A phenylalanine sits among methionine and leucine side chains on a greasy helix of this target, a polyketide cyclase from Alphaproteobacteria. Nearby strands and loops carry arginines and a lysine. Every structure and binding outcome described here is a computed prediction, and none comes from an experiment.

The target sequence: MSSKPNIILADETVSIANPISNVFAFLSNHENYSLWYPGAMAVTSVDGLPQGTVGKVYQETLRLPSGRHRVFDIKVVESRTPDQFMTEGTLTPLHPRMEMRLTAKSAHETVLSLKFFSRNQSAMGRFLIGALVRGVVRRQSQAGLRKLKSLLE

The starting design, a 92-residue minibinder: QEEDRLMSELVKMAKKNRKKFYKEFRKEYKEFLIDAFDPEEARELFRLMFKRLNRLFRRYRRRDRGHDHDDDDDEEEEEEELEELEEEEEEE

Predicted complex (target, then binder):
């Protein structure tokens, strides 16, 4: 009752000519994230939990438009083989959440839905994030999904 | 709509204390962008967002004040407020 709805930053979809189990295995190993998402320079495990495990934590190094780097934690909050993988990050003030949902269109084709949100609860923060960040994340998500499709086909 | 709720919340905060609202808006904006953009770009984005926000508040105020308040007077007052905020920034 105490939290406001997350602010959507991106809602993008791509079709990948690869079976859903292969796509999910690639995505649920979140260390692969830096191979396809723009600006994610590195994502490395900081615990010993297996890839795809709820509660697993990574450290991400993000390159900002200024050229500065930010380092923050990402935690797996939901993982259901073969079709759901969701993370939440500690990057202030954005407090990002990523949701990936997969659907088998056929035995050899997967549709991936990628959504990004901000979990920021401040009225002023939510306004600024909506005004300044949404467009950037949308464009990054679109480019990232094109790269991901190229990698997995 | 979620954006309508957000705007109503911001209007309520500004009605309580306009100067305090803009100082907090500047603080959140500055912290948010100080890592992401160089200082001159951040200053220009702040000016644009300040003007955008004030246009939204003028829309809400027009319903209360009736037809023909002169937007040029509001813009001059807003430019003075912006200069005051920038002066305080330099003192930091």
């Amino acid at each position: 009752m105490s939290s406001k709805p997350n602010i959507i930053l991106a809602d993008e979809t791509v079709s990948i000519a690869n079976p859903i189990s292969n796509v999910f295995a690639f995505l649920s190993n979140h260390e692969n994230y830096s191979l396809w998402y723009p600006g994610a320079m590195a994502v490395t495990s900081v615990d010993g939990l297996p890839q795809g495990t709820v509660g697993k934590v990574y450290q991400e190094t993000l390159r900002l438009p200024s050229g500065r780097h930010r380092v923050f934690d990402i935690k797996v909050v939901e993982s259901r083989t073969p079709d759901q993988f969701m993370t939440e990050g500690t990057l202030t003030p954005l407090h990002p959440r990523m949701e990936m949902r997969l659907t088998a269109k056929s035995a050899h084709e997967t549709v991936l839905s990628l959504k990004f949100f901000s979990r920021n609860q401040s009225a002023m923060g939510r306004f600024l994030i909506g005004a300044l960040v949404r467009g950037v994340v949308r464009r990054q998500s679109q480019a990232g999904l094109r790269k991901l499709k190229s990698l997995l086909e | 709509q979620e954006e309508d709720r957000l705007m109503s919340e911001l209007v309520k905060m500004a009605k309580k204390n306009r100067k305090k609202f803009y100082k907090e808006f500047r603080k959140e904006y500055k912290e948010f962008l100080i890592d992401a953009f160089d200082p001159e770009e951040a200053r220009e984005l702040f000016r644009l967002m300040f003007k955008r926000l004030n246009r939204l508040f003028r829309r809400y105020r027009r319903r209360d004040r009736g037809h023909d308040h002169d937007d040029d007077d509001d813009e001059e007052e807003e430019e003075e407020e912006l200069e005051e905020l920038e002066e305080e920034e330099e003192e930091e």

The start has no reliably modelled position on the target. Each step changes the binder and is compared with the working design, the best so far.

Step 1 makes Leu10Ala in helix 1 and Asp35Glu in a loop, and is predicted to impair binding. One side chain shrinks and the other lengthens, but neither version docks convincingly, so contacts offer no explanation.

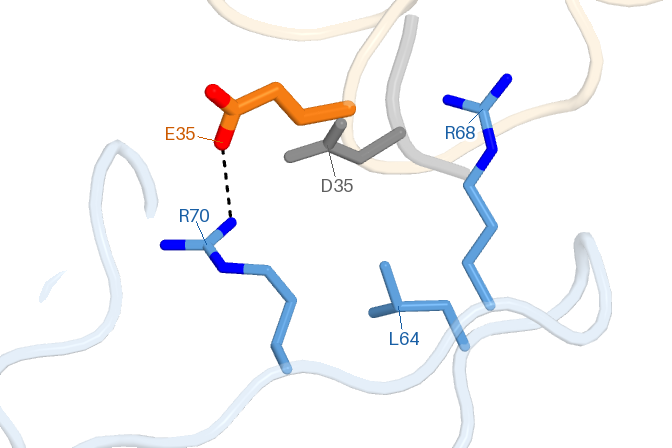
Asp35Glu, with the old side chain gray, the new one orange, and target Leu64, Arg68 and Arg70 blue. Dashes in these pictures mark polar contacts in a single prediction; a bond that most other predictions lack is treated as absent in the text.

In step 2, Phe32Ser in helix 2 is predicted to impair binding. Serine removes a large hydrophobic surface, a plausible cost, although the placement is too uncertain to confirm it.

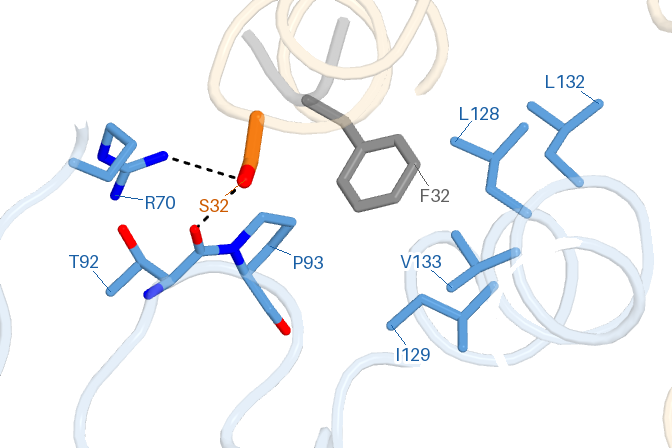
Phe32Ser with target Pro93, Leu128, Ile129 and Leu132.

Step 3 combines Leu6Trp, Glu9Arg, Glu24Lys and Leu56Tyr, which together are predicted to impair binding. They add aromatic bulk and positive charge without settling the binder. The start remains the working design.

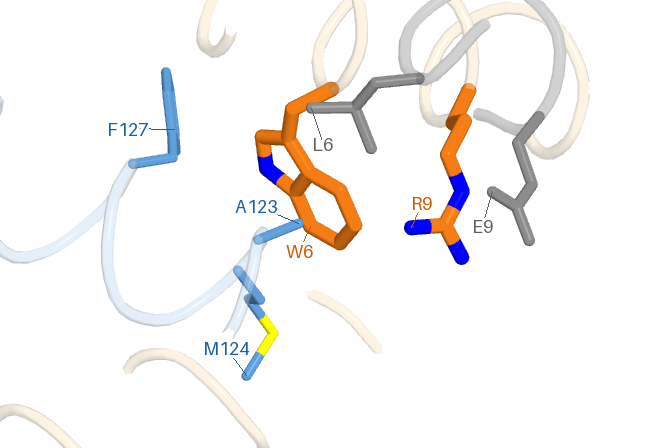
Leu6Trp and Glu9Arg with target Ala123, Met124 and Phe127, the old binder overlaid on the new pose.

Phe37Asp, alone in step 4, is predicted to improve binding and is carried forward. The binder now has a credible pose, yet Asp37, in the loop, makes no persistent contact. An acid may suit the arginines on this side of the target better than a ring, but that is an inference.

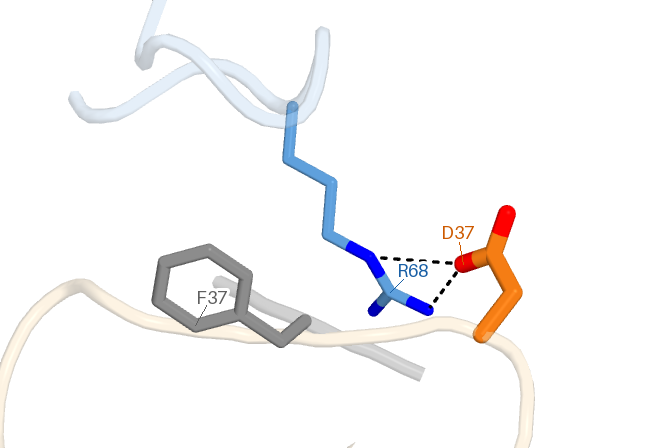
Phe37Asp with target Arg68, the old binder overlaid on the new pose.

Step 5 brings Glu9Asp, Leu33Ile, Asp35Asn and Leu53Phe, and is predicted to impair binding. The pose becomes uncertain again. In the working design, Glu9 forms a salt bridge with target Lys4, Leu53 rests on target Phe127, and Asp35 grazes target Leu64 and Ser66. A shorter acid might not reach the lysine, though any of these changes could be responsible.

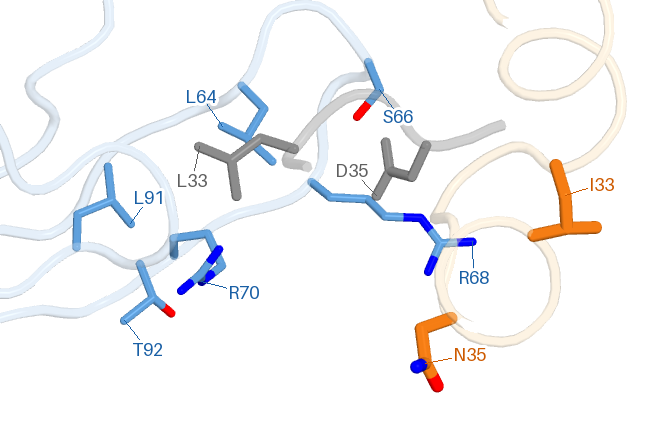
Asp35Asn and Leu33Ile with target Leu64, Ser66, Arg68 and Arg70, overlaid on the earlier pose.

Step 6, with Asn17Asp, Glu31Arg, Phe32Leu and Arg61Lys, is predicted to impair binding severely. No dependable pose survives. Phe32 had nestled against target Pro93, Gly125, Leu128, Ile129 and Val133, with Glu31 brushing that proline, while binder positions 17 and 61 had no lasting contact. The loss cannot be assigned to one change.

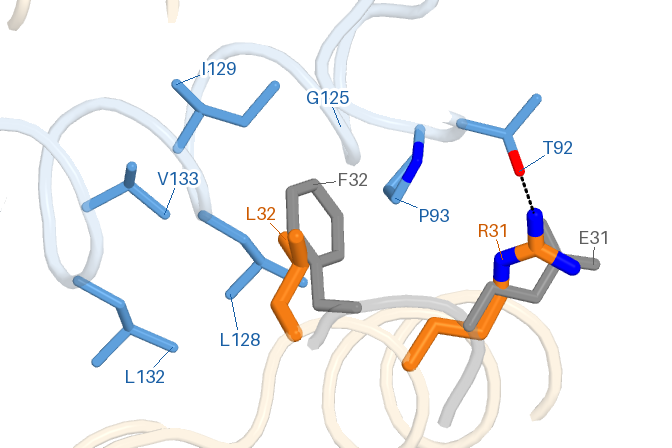
Phe32Leu and Glu31Arg with target Pro93, Leu128, Ile129 and Val133.

In step 7, Arg5Glu in helix 1 and Lys51Arg in helix 3 are predicted to improve binding, and both are kept. Neither position holds onto the target before or after, so the effect appears indirect. The gains are in the binder's loop, where Ile34 now leans on target Arg70 and Asp35 makes a backbone hydrogen bond with target Ser66.

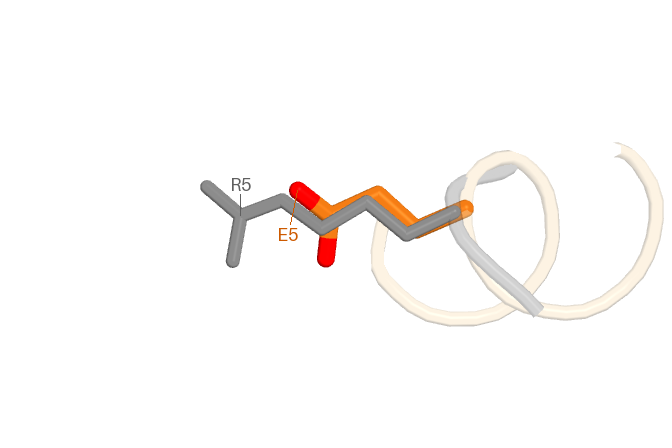
Arg5Glu, with no target residue near enough to draw.

Step 8 tries Leu6Val, Arg26Phe, Ile34Lys and Ala36Ile, a set predicted to impair binding greatly. Leu6 had reached target Ala123, Arg126 and Phe127, whereas valine meets only the ring. Ile34's backbone hydrogen bond with target Arg68 goes, and Lys34 puts a positive charge beside target Arg70. Position 36 loses its faint touch on target Arg68, position 26 stays out of contact, and binder Arg52 leaves target Ala131. These losses may add up, but none is tested alone.

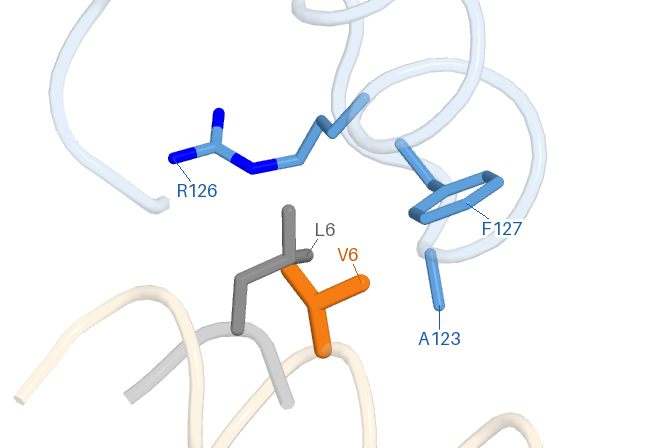
Leu6Val with target Ala123, Arg126 and Phe127.

Glu2Gln, Glu28Asp, Ile34Thr and Ala36Gly make up step 9 and are predicted to impair binding sharply. The binder no longer docks reliably. Glu28 had hydrogen-bonded to target Ser122 and lain against target Met124, which a shorter acid may do less well. The other changes disturb a light contact with target Ile7 and the loop's hold on target Arg68 and Arg70.

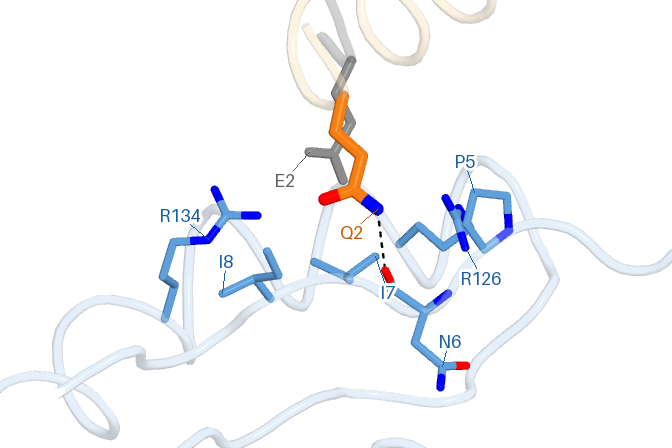
Glu2Gln with target Pro5, Asn6, Ile7 and Ile8.

Step 10 combines Leu6Val, Glu9Ile, Ile34Lys and Met49Ser, and is predicted to impair binding heavily. The placement is again doubtful. Isoleucine cannot replace Glu9's salt bridge to target Lys4, and serine offers little of the surface Met49 laid over target Leu128, Ala131 and Leu132. Their separate costs are unknown.

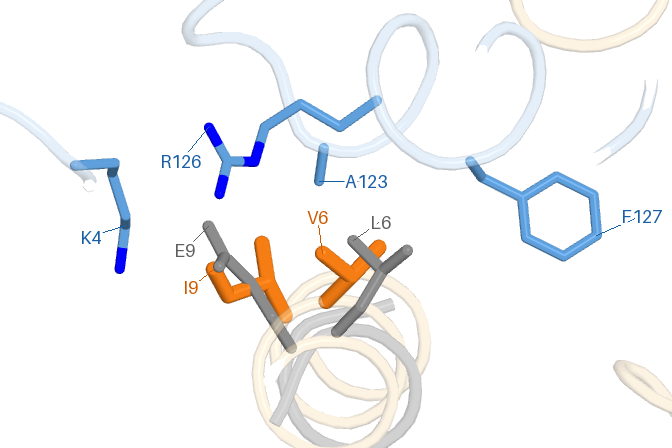
Leu6Val and Glu9Ile with target Lys4, Ala123, Arg126 and Phe127.

For step 11, Leu6Val, Glu24Gln, Phe32Val and Ala42Lys are predicted to improve binding, and all enter the working design. Val6 keeps target Phe127, Gln24 stays on target Met124, and Lys42 makes no regular contact. Val32 covers less than the phenylalanine did but retains target Pro93, Leu128, Ile129 and Leu132.

Elsewhere, binder Met7 gains target Phe127, Glu28 hydrogen-bonds to the backbone of target Gly125, and Asp35 meets target Pro65, while Arg52 loosens from target Ala131. Smaller side chains may let the helices reseat. Val6, present in two earlier setbacks, is evidently tolerable in this company.

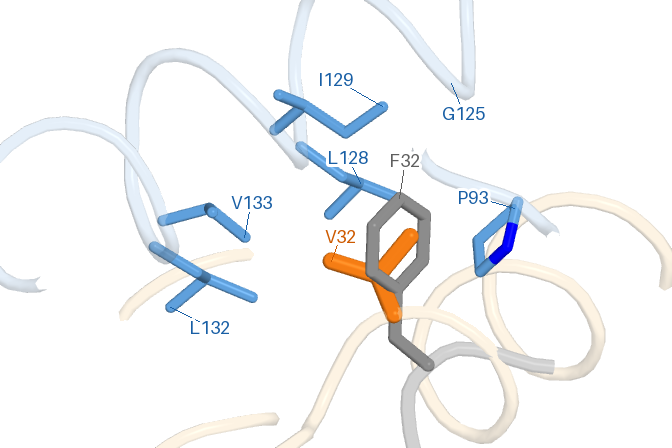
Phe32Val with target Pro93, Leu128, Ile129 and Leu132.

Step 12 tests Asn17Asp alone and is predicted to leave binding essentially unchanged, so it is not kept. Neither side chain engages the target from this loop, which suggests the change was not the main problem in step 6.

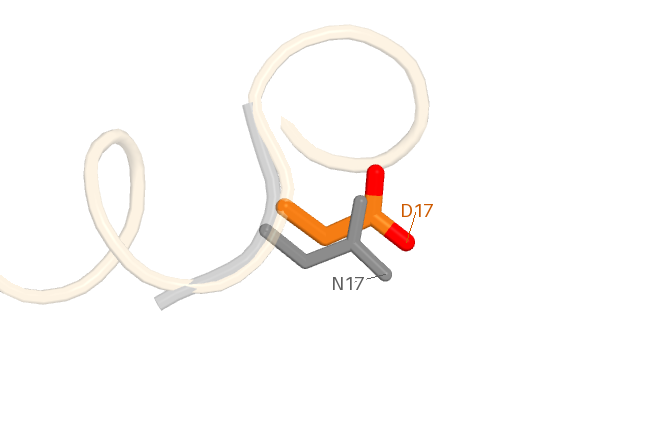
Asn17Asp, with no target residue close enough to show.

In step 13, Glu2Met, Glu5Arg, Leu10Gln and Asp35Arg are predicted to impair binding markedly. The pose loses its certainty. Glutamine brings a polar group to where Leu10 fitted against target Ala123, Met124 and Phe127, and Arg35 reverses a charge near the target's arginines. Both are plausible costs, but Glu2's contact with target Ile7 is also disturbed and part of step 7 is undone.

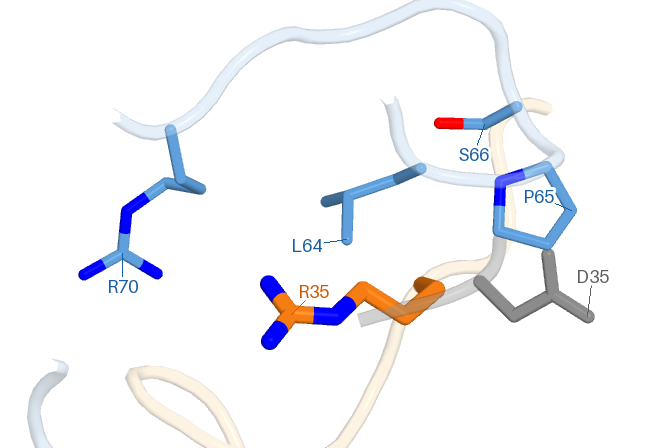
Asp35Arg with target Leu64, Pro65, Ser66 and Arg70, overlaid on the earlier pose.

Step 14 makes Val6Ile, Glu9Phe, Gln24Glu and Asp37Leu, with a large predicted impairment of binding. No trustworthy pose remains. In the working design Asp37 now forms a salt bridge with target Arg68, as Glu9 does with target Lys4. Hydrophobic replacements can form neither, probably a greater cost than the modest swaps against target Phe127 and Met124.

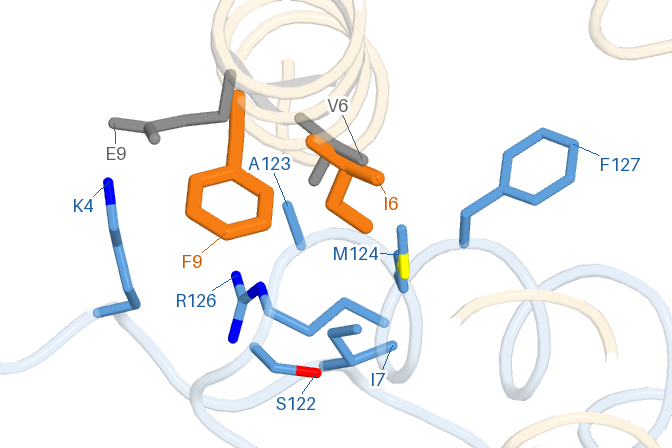
Val6Ile and Glu9Phe with target Lys4, Ala123 and Phe127, overlaid on the earlier pose.

Arg52His, in step 15, is predicted to make little difference to binding. The arginine in helix 3 only skims target Ala131, while histidine lies against target Phe127. The new contact brings no clear gain, and Arg52 stays.

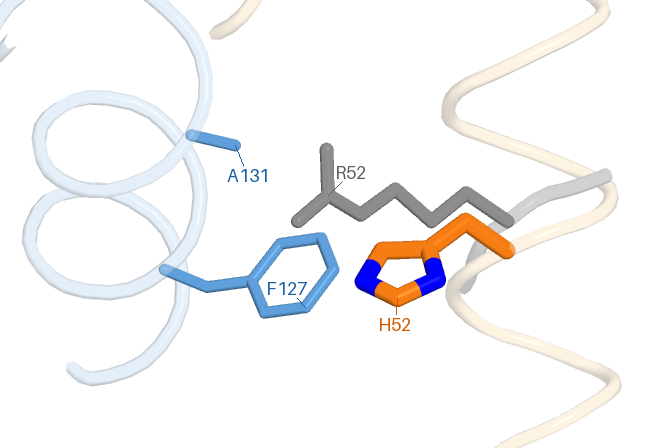
Arg52His with target Phe127 and Ala131.

Step 16 introduces Glu2Asp, Phe21Leu, Gln24Glu and Glu31Tyr, and is predicted to impair binding strongly. Docking becomes unreliable. Phe21 and Gln24 had both pressed on target Met124, Glu2 on target Ile7, and Glu31 lightly on target Pro93. Thinner cover over the methionine is one possible cause.

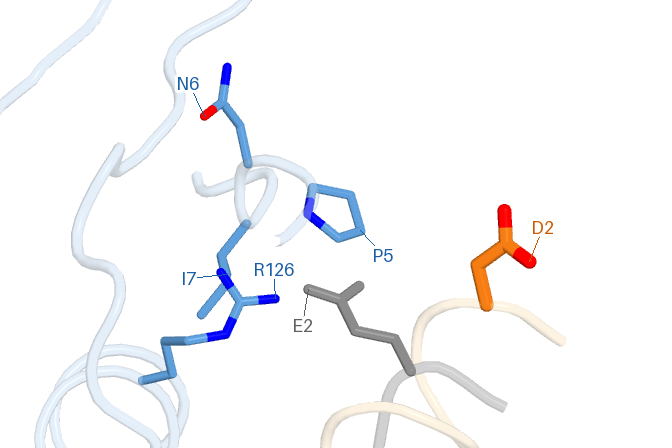
Glu2Asp with target Pro5, Asn6, Ile7 and Arg126, overlaid on the earlier pose.

Step 17 combines Tyr29Phe, Ile34Lys, Leu48Tyr and Met49Ser, which are predicted to improve binding and are kept. Phe29 holds target Leu128 and Leu132 as the tyrosine did. Ser49 retains only target Leu132, but Tyr48 reaches target Ala131 and Leu132 where leucine had no stable contact, perhaps compensating for the methionine. Lys34 gives up Ile34's contact with target Leu64 and hydrogen-bonds to target Thr92, despite the like charge of target Arg70 nearby.

Binder Val6, Glu31 and Leu33 gain target Arg126, Pro93 and Leu132 respectively, while Val32 loses target Pro93 and Leu132, and Asp35 loses target Pro65. Lys34 and Ser49 both appeared in step 10, so their value seems to depend on the accompanying changes.

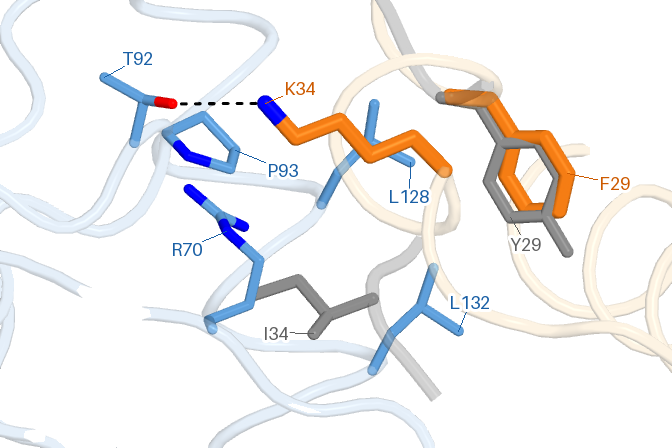
Ile34Lys and Tyr29Phe with target Arg70, Thr92, Leu128 and Leu132, the old binder overlaid on the new pose.

The best design overall carries the changes from steps 4, 7, 11 and 17. It has a confidently modelled interface and is predicted to bind far better than the start.

Its sequence: QEEDEVMSELVKMAKKNRKKFYKQFRKEFKEVLKDADDPEEKRELFRYSFRRLNRLFRRYRRRDRGHDHDDDDDEEEEEEELEELEEEEEEE

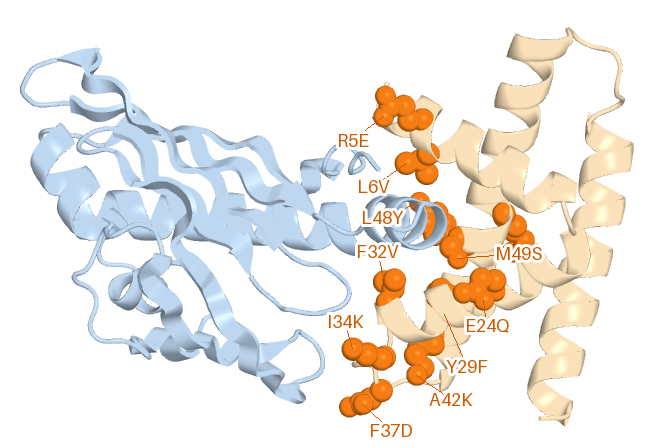
The final complex, with the target pale blue, the binder pale orange, and side chains that differ from the start as orange spheres.

The predictions favor a binder that wraps the target's greasy helix in mostly hydrophobic side chains. Binder Val6, Met7, Leu10, Phe25 and Leu53 surround target Phe127, while Leu10, Met13, Phe21 and Phe25 cover target Met124, helped by Gln24 and Glu28. Binder Phe25, Phe29 and Val32 meet target Leu128, and Phe29, Leu33, Leu45, Tyr48 and Ser49 gather around target Leu132. Bulk is not needed everywhere, since valine serves at binder positions 6 and 32.

At the edges, the predictions favor acids: binder Glu9 for target Lys4, Asp35 for target Arg70, and Asp37 for target Arg68. They argue against replacing these acids or making binder positions 10 and 32 polar. Only Phe37Asp and Phe32Ser isolate those preferences, and the rest are inferred from combined changes.